The target was a protein from the Methylococcaceae annotated as containing a tyrosine-specific protein phosphatase domain, and the sequence used may be just one domain of it. Its binding site combined helices and loops, with hydrophobic side chains lying among polar ones.

Target sequence: MTYQQKDKLFISSLPSLIELERLNKIRGVNSLVNVAGVDIKEIYTESQLLGFTILQYDFADVFTHGNSITDFSKEEKIYVNLYETVSEIEHRIAFANAVKGLKQLLENGQPTLIFCHRGLSRSPLVAASALNFIHDESLTQTIERIHSIQPSAQFTDVGISALLWCRNQLG

Starting nanobody: QVQLQESGGGLVQPGGSLRLSCAASGFLSDILMLRWYRQAPGEEREFVAFIVPKIDYTNYADSVKGRFTISRDNGKNTLYLQMNSLKPEDTAVYFCVATDKKLRDSWGQGTQVTVSS

A model of the two together, with the target as the first chain:
Amino acid sequence: MTYQQKDKLFISSLPSLIELERLNKIRGVNSLVNVAGVDIKEIYTESQLLGFTILQYDFADVFTHGNSITDFSKEEKIYVNLYETVSEIEHRIAFANAVKGLKQLLENGQPTLIFCHRGLSRSPLVAASALNFIHDESLTQTIERIHSIQPSAQFTDVGISALLWCRNQLG
Amino acid sequence: QVQLQESGGGLVQPGGSLRLSCAASGFLSDILMLRWYRQAPGEEREFVAFIVPKIDYTNYADSVKGRFTISRDNGKNTLYLQMNSLKPEDTAVYFCVATDKKLRDSWGQGTQVTVSS
């Protein structure tokens, strides 16, 4: 199977209109997942959004308060409790719903852009969480996959804890 | 509002040890996370150590693992950083940072650590 791109996933900061149009017309993107915490209708007009499936989720970016990780071998016992400890229940629910929503779009073969404000924390983490679930692979494999899409994505111990917590919640 | 004051910095020879303290006051029940950061002249602030007190979770920058230990005092509102096997590259102003439930950071004023032969 040499031609199937199973994930068809794009990750960015808030896209410009030109970038959004290029993604739609050149890459076939027809689904948007906004995890920037700003209503997409405050950024774009209804006509600019025409033809997109749009999912929006709002949760705090606690992930930037952790320590960057390069060794993912020690994750499962400590990281599960960490996210629950430092986050409010409503934000955890919104994060889990974002992962579930993105996972469903990708499993349905919908070319999807997920974005947050800077494209470095919330959107790469939701994407990593969805792909780790879809591919049932190691964290290392998932992070390498995300870095091939968004090289600047930042993963911290809090963020990895959220991924593992989400796998446990949806699993 | 949490207020933080660092102490314990100073001049030390390479291979030596220092123990930094960070005294916390104010609304301490809202603290989720405590950290040490450091900043050398002309550089950006660098993460050093992290603790989530409720579960005693700790983590460290790779550059300090095995040499530095973050802890806090039971019954007192004091965060510590034990720094062993100090190197010239550890020279910096060290800051403690508290993060509350609304993810607001409160920073101390810093304490200078100088490692020089």

All the structures and binding outcomes here came from computation, and none was measured. Residues are numbered sequentially along each chain, not by an antibody scheme.

At the start, the nanobody's CDR2 lay against the target's helical residues between Ile78 and Val86 and hydrogen bonded to its Asp157. CDR1 and CDR3 met around target His65. At each step, a script mutated the incumbent, the best design so far, and the variant was compared with it.

The first step, Phe50Tyr in CDR2, gave a better predicted binder. Phenylalanine had rested against target Asp157 and Val158. Tyrosine touched target Gly66, Asn67 and Asp157 and hydrogen bonded to the aspartate, while binder Asn59 gained a hydrogen bond to Asn67. The added hydroxyl probably gave the carboxylate a partner that a bare ring could not. This design became the incumbent.

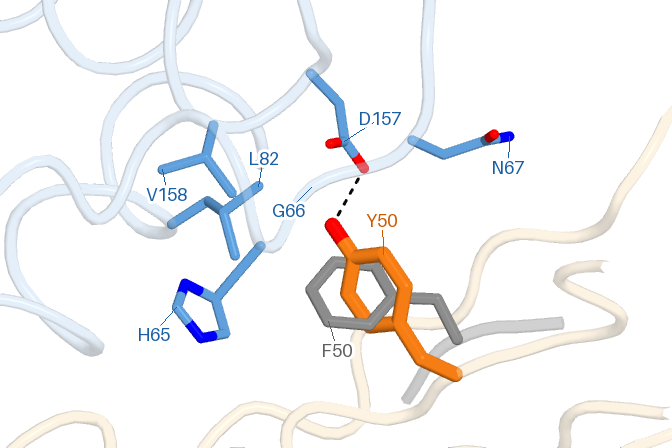
Phe50Tyr near target Gly66, Asn67 and Asp157, with the old side chain gray, the new one orange and target residues blue. Dashes in these pictures mark polar contacts in a single prediction; only those that persist from model to model count as bonds in the text.

Leu103His, in CDR3, ranked far lower. Leucine had leaned on target Val62 and His65, whereas histidine kept Val62 but traded His65 for Ala60, Ser87 and His91. Binder Arg35 also lost its hydrogen bond to the His65 backbone, suggesting that the new neighbors did not make up for a looser hold there.

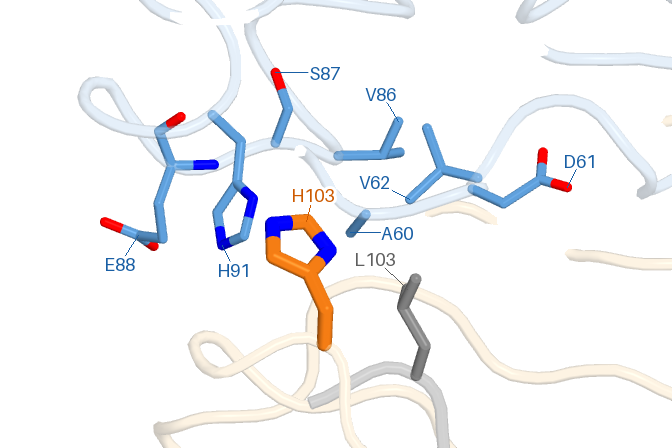
Leu103His with target Ala60, Val62, Ser87 and His91.

With Tyr57Phe in CDR2, the modelled interface deteriorated sharply. Tyrosine had spanned target Ile78, Tyr79, Leu82 and Asp157, hydrogen bonding to the last. Phenylalanine retained only Leu82, and binder Asn59 let go of target Asn67. The hydroxyl may have anchored the whole ring in place.

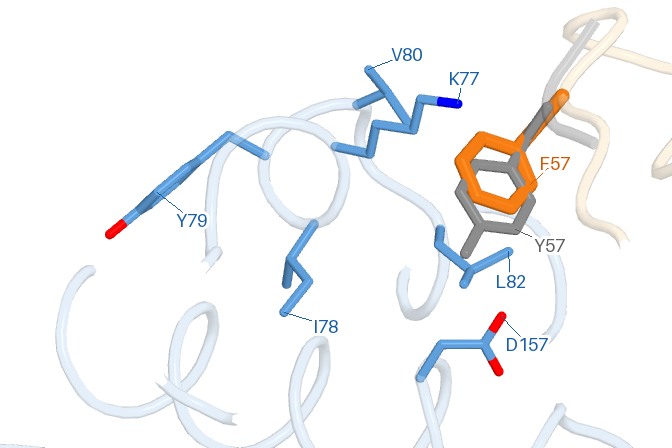
Tyr57Phe among target Ile78, Tyr79, Leu82 and Asp157.

Lys54Tyr, also in CDR2, made a poorer predicted binder. Lysine had lain against target Thr85, which tyrosine only grazed. A flexible chain perhaps followed this helical surface more easily than a rigid ring.

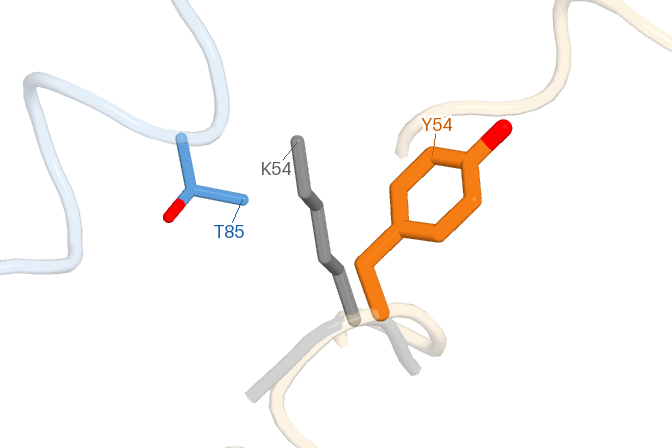
Lys54Tyr beside target Thr85.

In CDR1, Leu32Met left the ranking about the same. Methionine preserved leucine's contact with target Val86 and also reached Val62, while binder Tyr57 lost touch with target Ile78. The extra hydrophobic reach brought no clear net benefit, and leucine stayed.

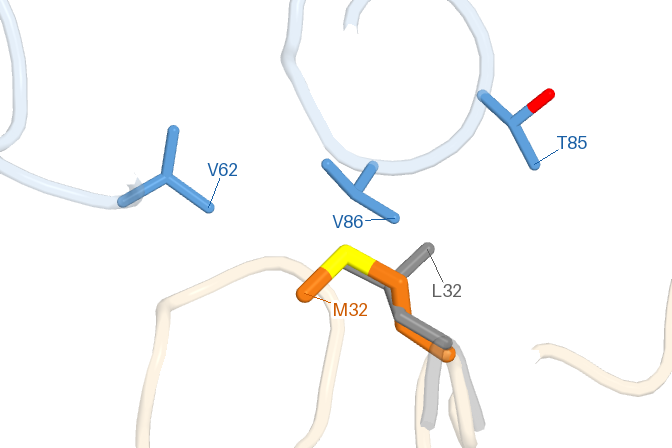
Leu32Met with target Val62, Thr85 and Val86.

The CDR2 mutation Ile55Val was predicted to destabilize the complex. Both side chains touched target Thr85, so the contacts did not explain the result, though valine, a carbon smaller, has less surface to bury.

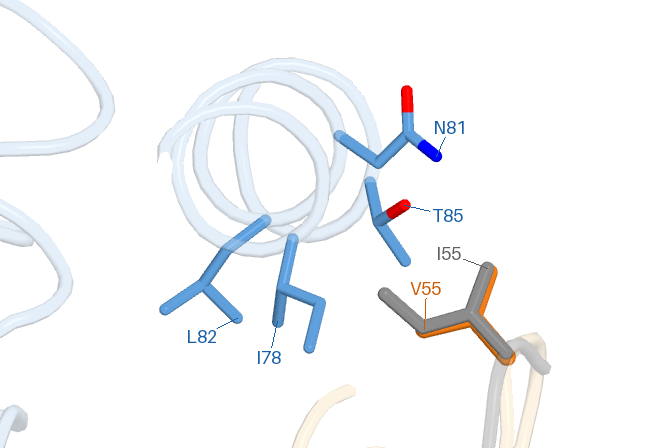
Ile55Val near target Asn81, Leu82 and Thr85.

Tyr50Gln made the nanobody far less likely to bind, by the model. Tyrosine had bridged target Gly66, Asn67 and Asp157, but the glutamine variant could not be placed reliably, leaving no new contacts to interpret. Glutamine can also donate hydrogen bonds, so that ability alone was apparently insufficient.

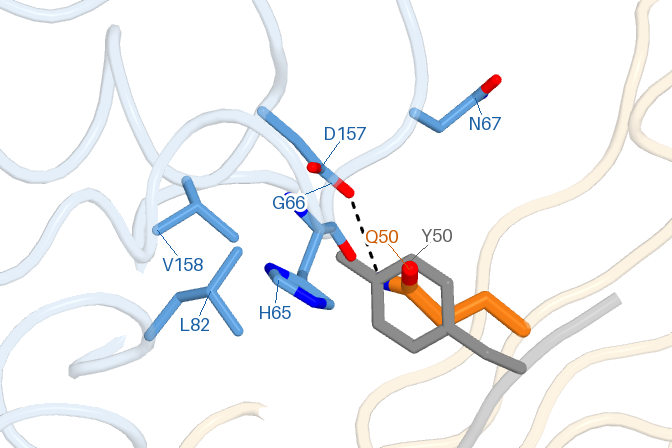
Tyr50Gln with target Gly66, Asn67 and Asp157.

Arg35Lys, in CDR1, improved the modelled interface. Arginine had hydrogen bonded to the backbone of target His65, and lysine bonded to its side chain instead. The compact amine may have fitted beside the histidine better than arginine's broad guanidinium. Although binder Tyr57 lost its contact with target Ile78, Lys35 joined Tyr50 in the incumbent.

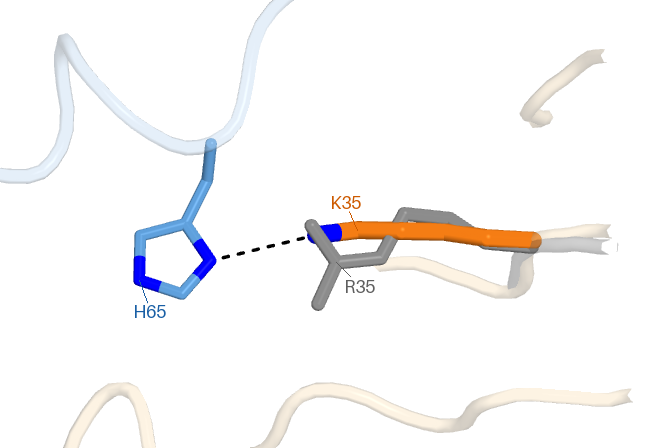
Arg35Lys next to target His65.

The CDR2 pair Tyr50Val + Asn59Asp ranked far lower. Valine made no lasting target contact, giving up tyrosine's hold on Gly66 and Asp157. Binder Asp59 still bonded to target Asn67, but where asparagine had hydrogen bonded to Asp157, it placed one negative charge near another. Either the missing ring or the repulsion could have been costly, and this step did not separate them.

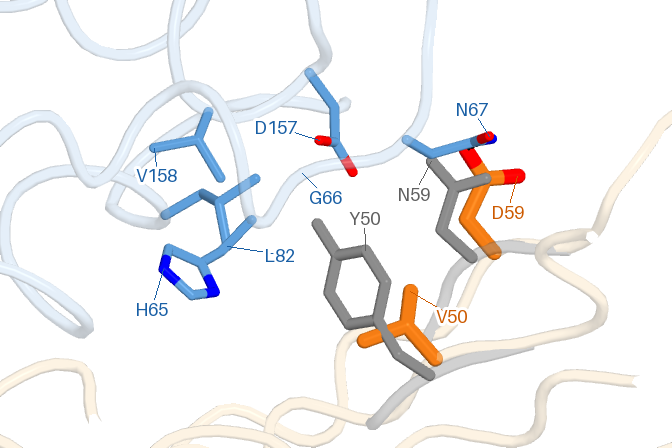
Tyr50Val + Asn59Asp near target Gly66, Asn67 and Asp157.

Tyr50His produced a much poorer predicted binder. Histidine still touched target Gly66 and hydrogen bonded to Asp157, but no longer packed against the aspartate, and binder Asn59 lost target Asn67. Tyrosine's longer reach seemed to matter along with its hydrogen bond.

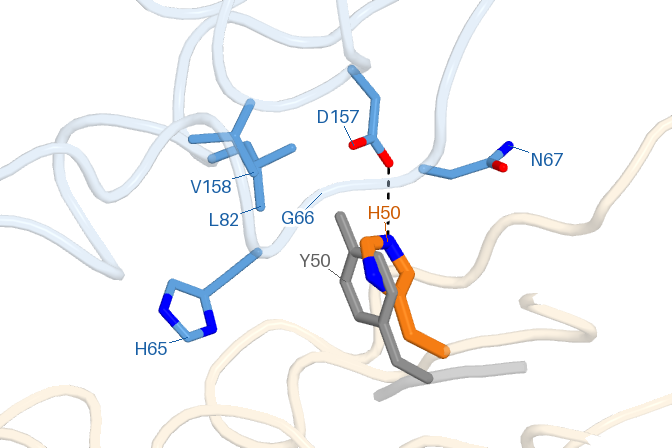
Tyr50His alongside target Gly66, Asn67 and Asp157.

Val52Leu + Thr99Ser, in CDR2 and CDR3 respectively, was predicted to destabilize the complex greatly. Leucine added target Leu82 and Thr85 to valine's contact with Val86, while serine scarcely reached target His65, where threonine had rested. Among other losses, binder Tyr57 no longer hydrogen bonded to target Asp157. Crowding by leucine and the removal of threonine's methyl group were both plausible causes.

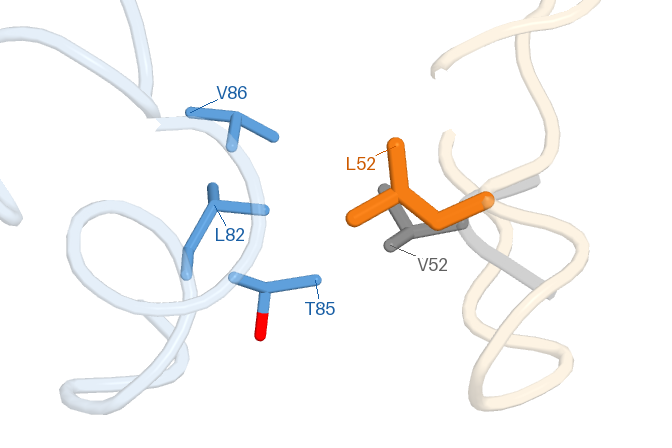
Val52Leu against target Leu82, Thr85 and Val86.

Lys35His + Leu103Asn was less likely to bind, by the model. Binder His35 touched target His65 without lysine's hydrogen bond. Binder Asn103 left His65, lying against target Ala60 and Val62 and bonding to the backbone of Asp61. Meanwhile, the binder's Tyr37 gained a hydrogen bond to His65 and its Met33 lost contact with that residue. The rearrangement appeared to be a poor trade, though neither mutation could be blamed alone.

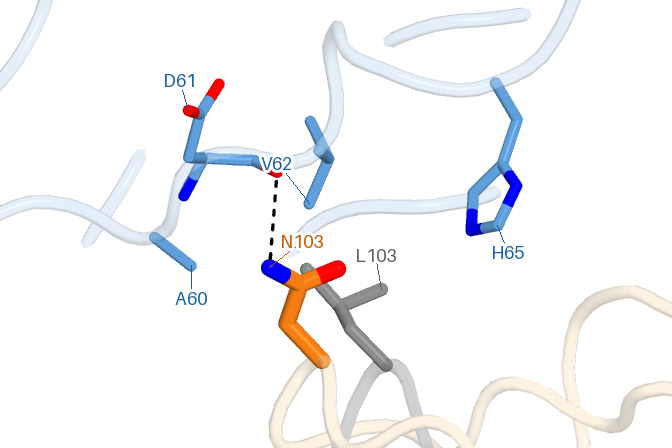
Leu103Asn with target Ala60, Asp61, Val62 and His65.

The modelled interface deteriorated badly with Leu103Trp. Tryptophan kept leucine's contacts with target Val62 and His65 and added Val86, so the contacts offered no obvious explanation. The indole may simply have been too bulky to sit comfortably.

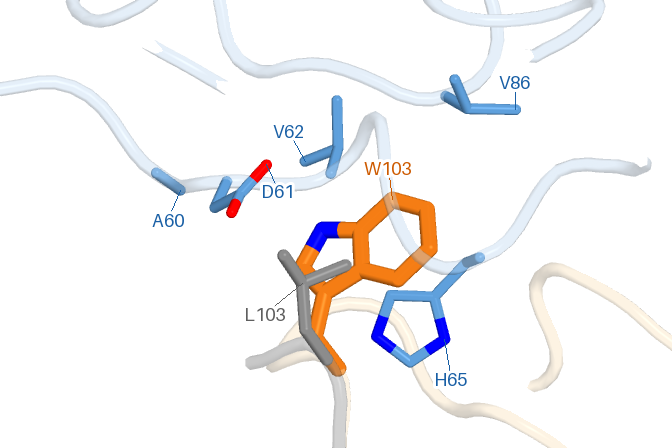
Leu103Trp among target Val62, His65 and Val86.

Leu103Met ranked lower than the incumbent. Methionine touched target Val62 and His65 just as leucine had. Taken with the other replacements here, this suggested a preference for leucine's compact, branched shape beyond hydrophobicity alone.

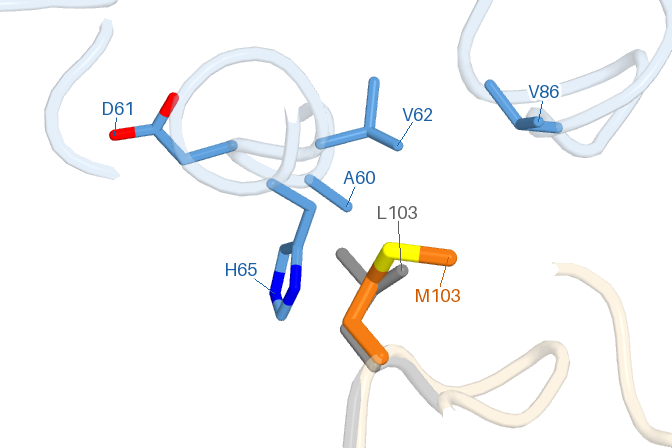
Leu103Met beside target Val62 and His65.

Tyr50Phe + Lys101Arg gave a far poorer predicted binder. In CDR3, arginine formed a salt bridge with target Glu88, which lysine had only brushed. Phenylalanine lay against target Gly66, Asn67 and Asp157 but lacked tyrosine's hydrogen bond, and binder Asn59 lost Asn67. The first step pointed to the missing hydroxyl as a likely cause, although arginine's own effect remained unknown.

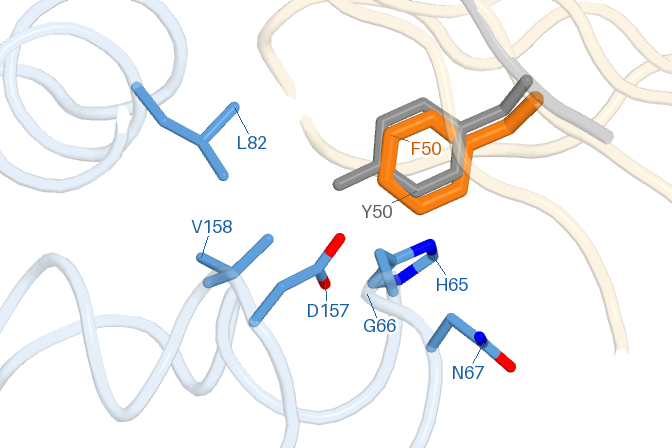
Tyr50Phe near target Gly66, Asn67 and Asp157.

Leu32Trp + Asn59Thr, spanning CDR1 and CDR2, was predicted to stabilize the complex. Where leucine had touched target Val86, tryptophan extended across Val86, Ser87 and Glu88. Threonine kept asparagine's packing and hydrogen bond with target Asn67 but gave up the bond to Asp157. Elsewhere, binder Lys35 gained a bond to the backbone of target His65, and binder Tyr50 and Val52 picked up target Asn67 and Thr85, respectively. The broad ring, the compact polar side chain or both may have helped, and the pair was carried forward.

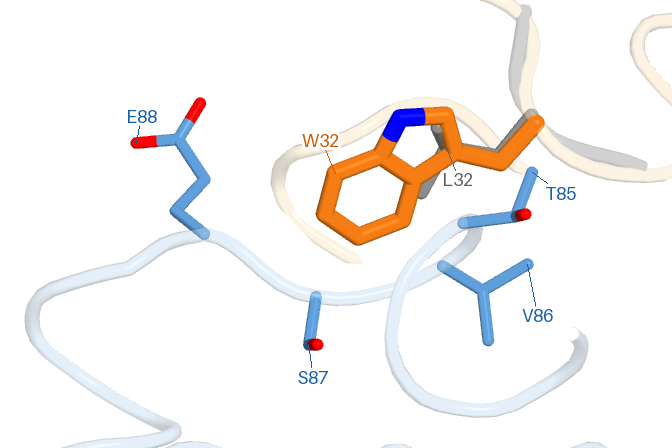
Leu32Trp with target Val86, Ser87 and Glu88.

Tried on this new incumbent, Tyr57Phe ranked far lower. Tyrosine had contacted target Leu82 and hydrogen bonded to Asp157, and without its hydroxyl the model found no dependable arrangement of the complex. This agreed with the earlier hint that the hydroxyl acted as an anchor.

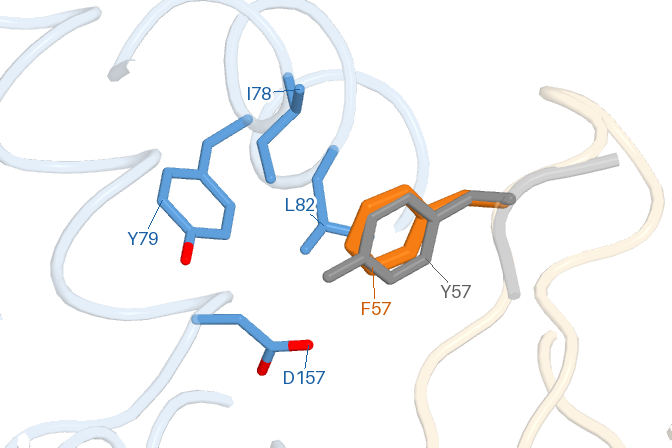
Tyr57Phe laid onto the earlier design's pose, with target Ile78, Tyr79, Leu82 and Asp157.

The best design overall carried Leu32Trp + Arg35Lys + Phe50Tyr + Asn59Thr. It ranked far higher than the starting nanobody, and its interface was predicted with confidence.

Final sequence: QVQLQESGGGLVQPGGSLRLSCAASGFLSDIWMLKWYRQAPGEEREFVAYIVPKIDYTTYADSVKGRFTISRDNGKNTLYLQMNSLKPEDTAVYFCVATDKKLRDSWGQGTQVTVSS

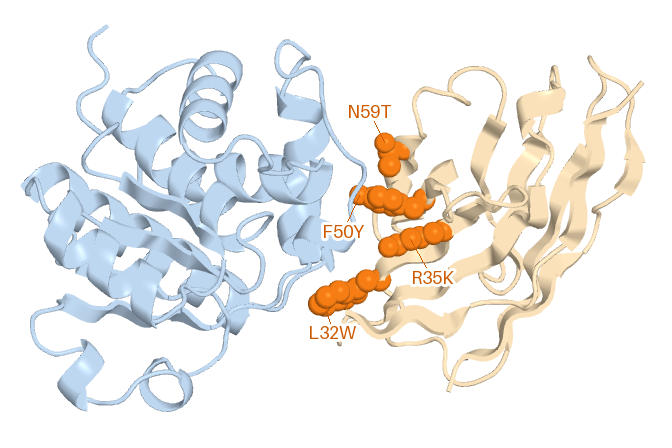
The final complex, with the target pale blue, the binder pale orange and side chains that differ from the start as orange spheres.

Against this target, the predictions favored tyrosines at binder positions 50 and 57 above all, each combining ring packing with a hydrogen bond to target Asp157. Nearby, they favored a neutral polar residue at binder position 59, threonine or asparagine, facing target Asn67. Around target His65, the preferred binder residues were Lys35 for hydrogen bonding and Leu103 for a close hydrophobic fit, with Met33 and Thr99 also in contact. Along target Thr85 to Glu88, the best design kept Val52, Lys54 and Ile55 and added the broad ring of Trp32, which was tested only alongside Thr59.

The predictions argued against replacing either tyrosine, swapping Leu103 for a polar, bulkier or unbranched side chain, shortening Ile55 or putting tyrosine at position 54. Less certainly, they argued against a negative charge near target Asp157. Extra contacts, even a salt bridge, did not rescue designs that had lost a tyrosine's hydrogen bond to that aspartate.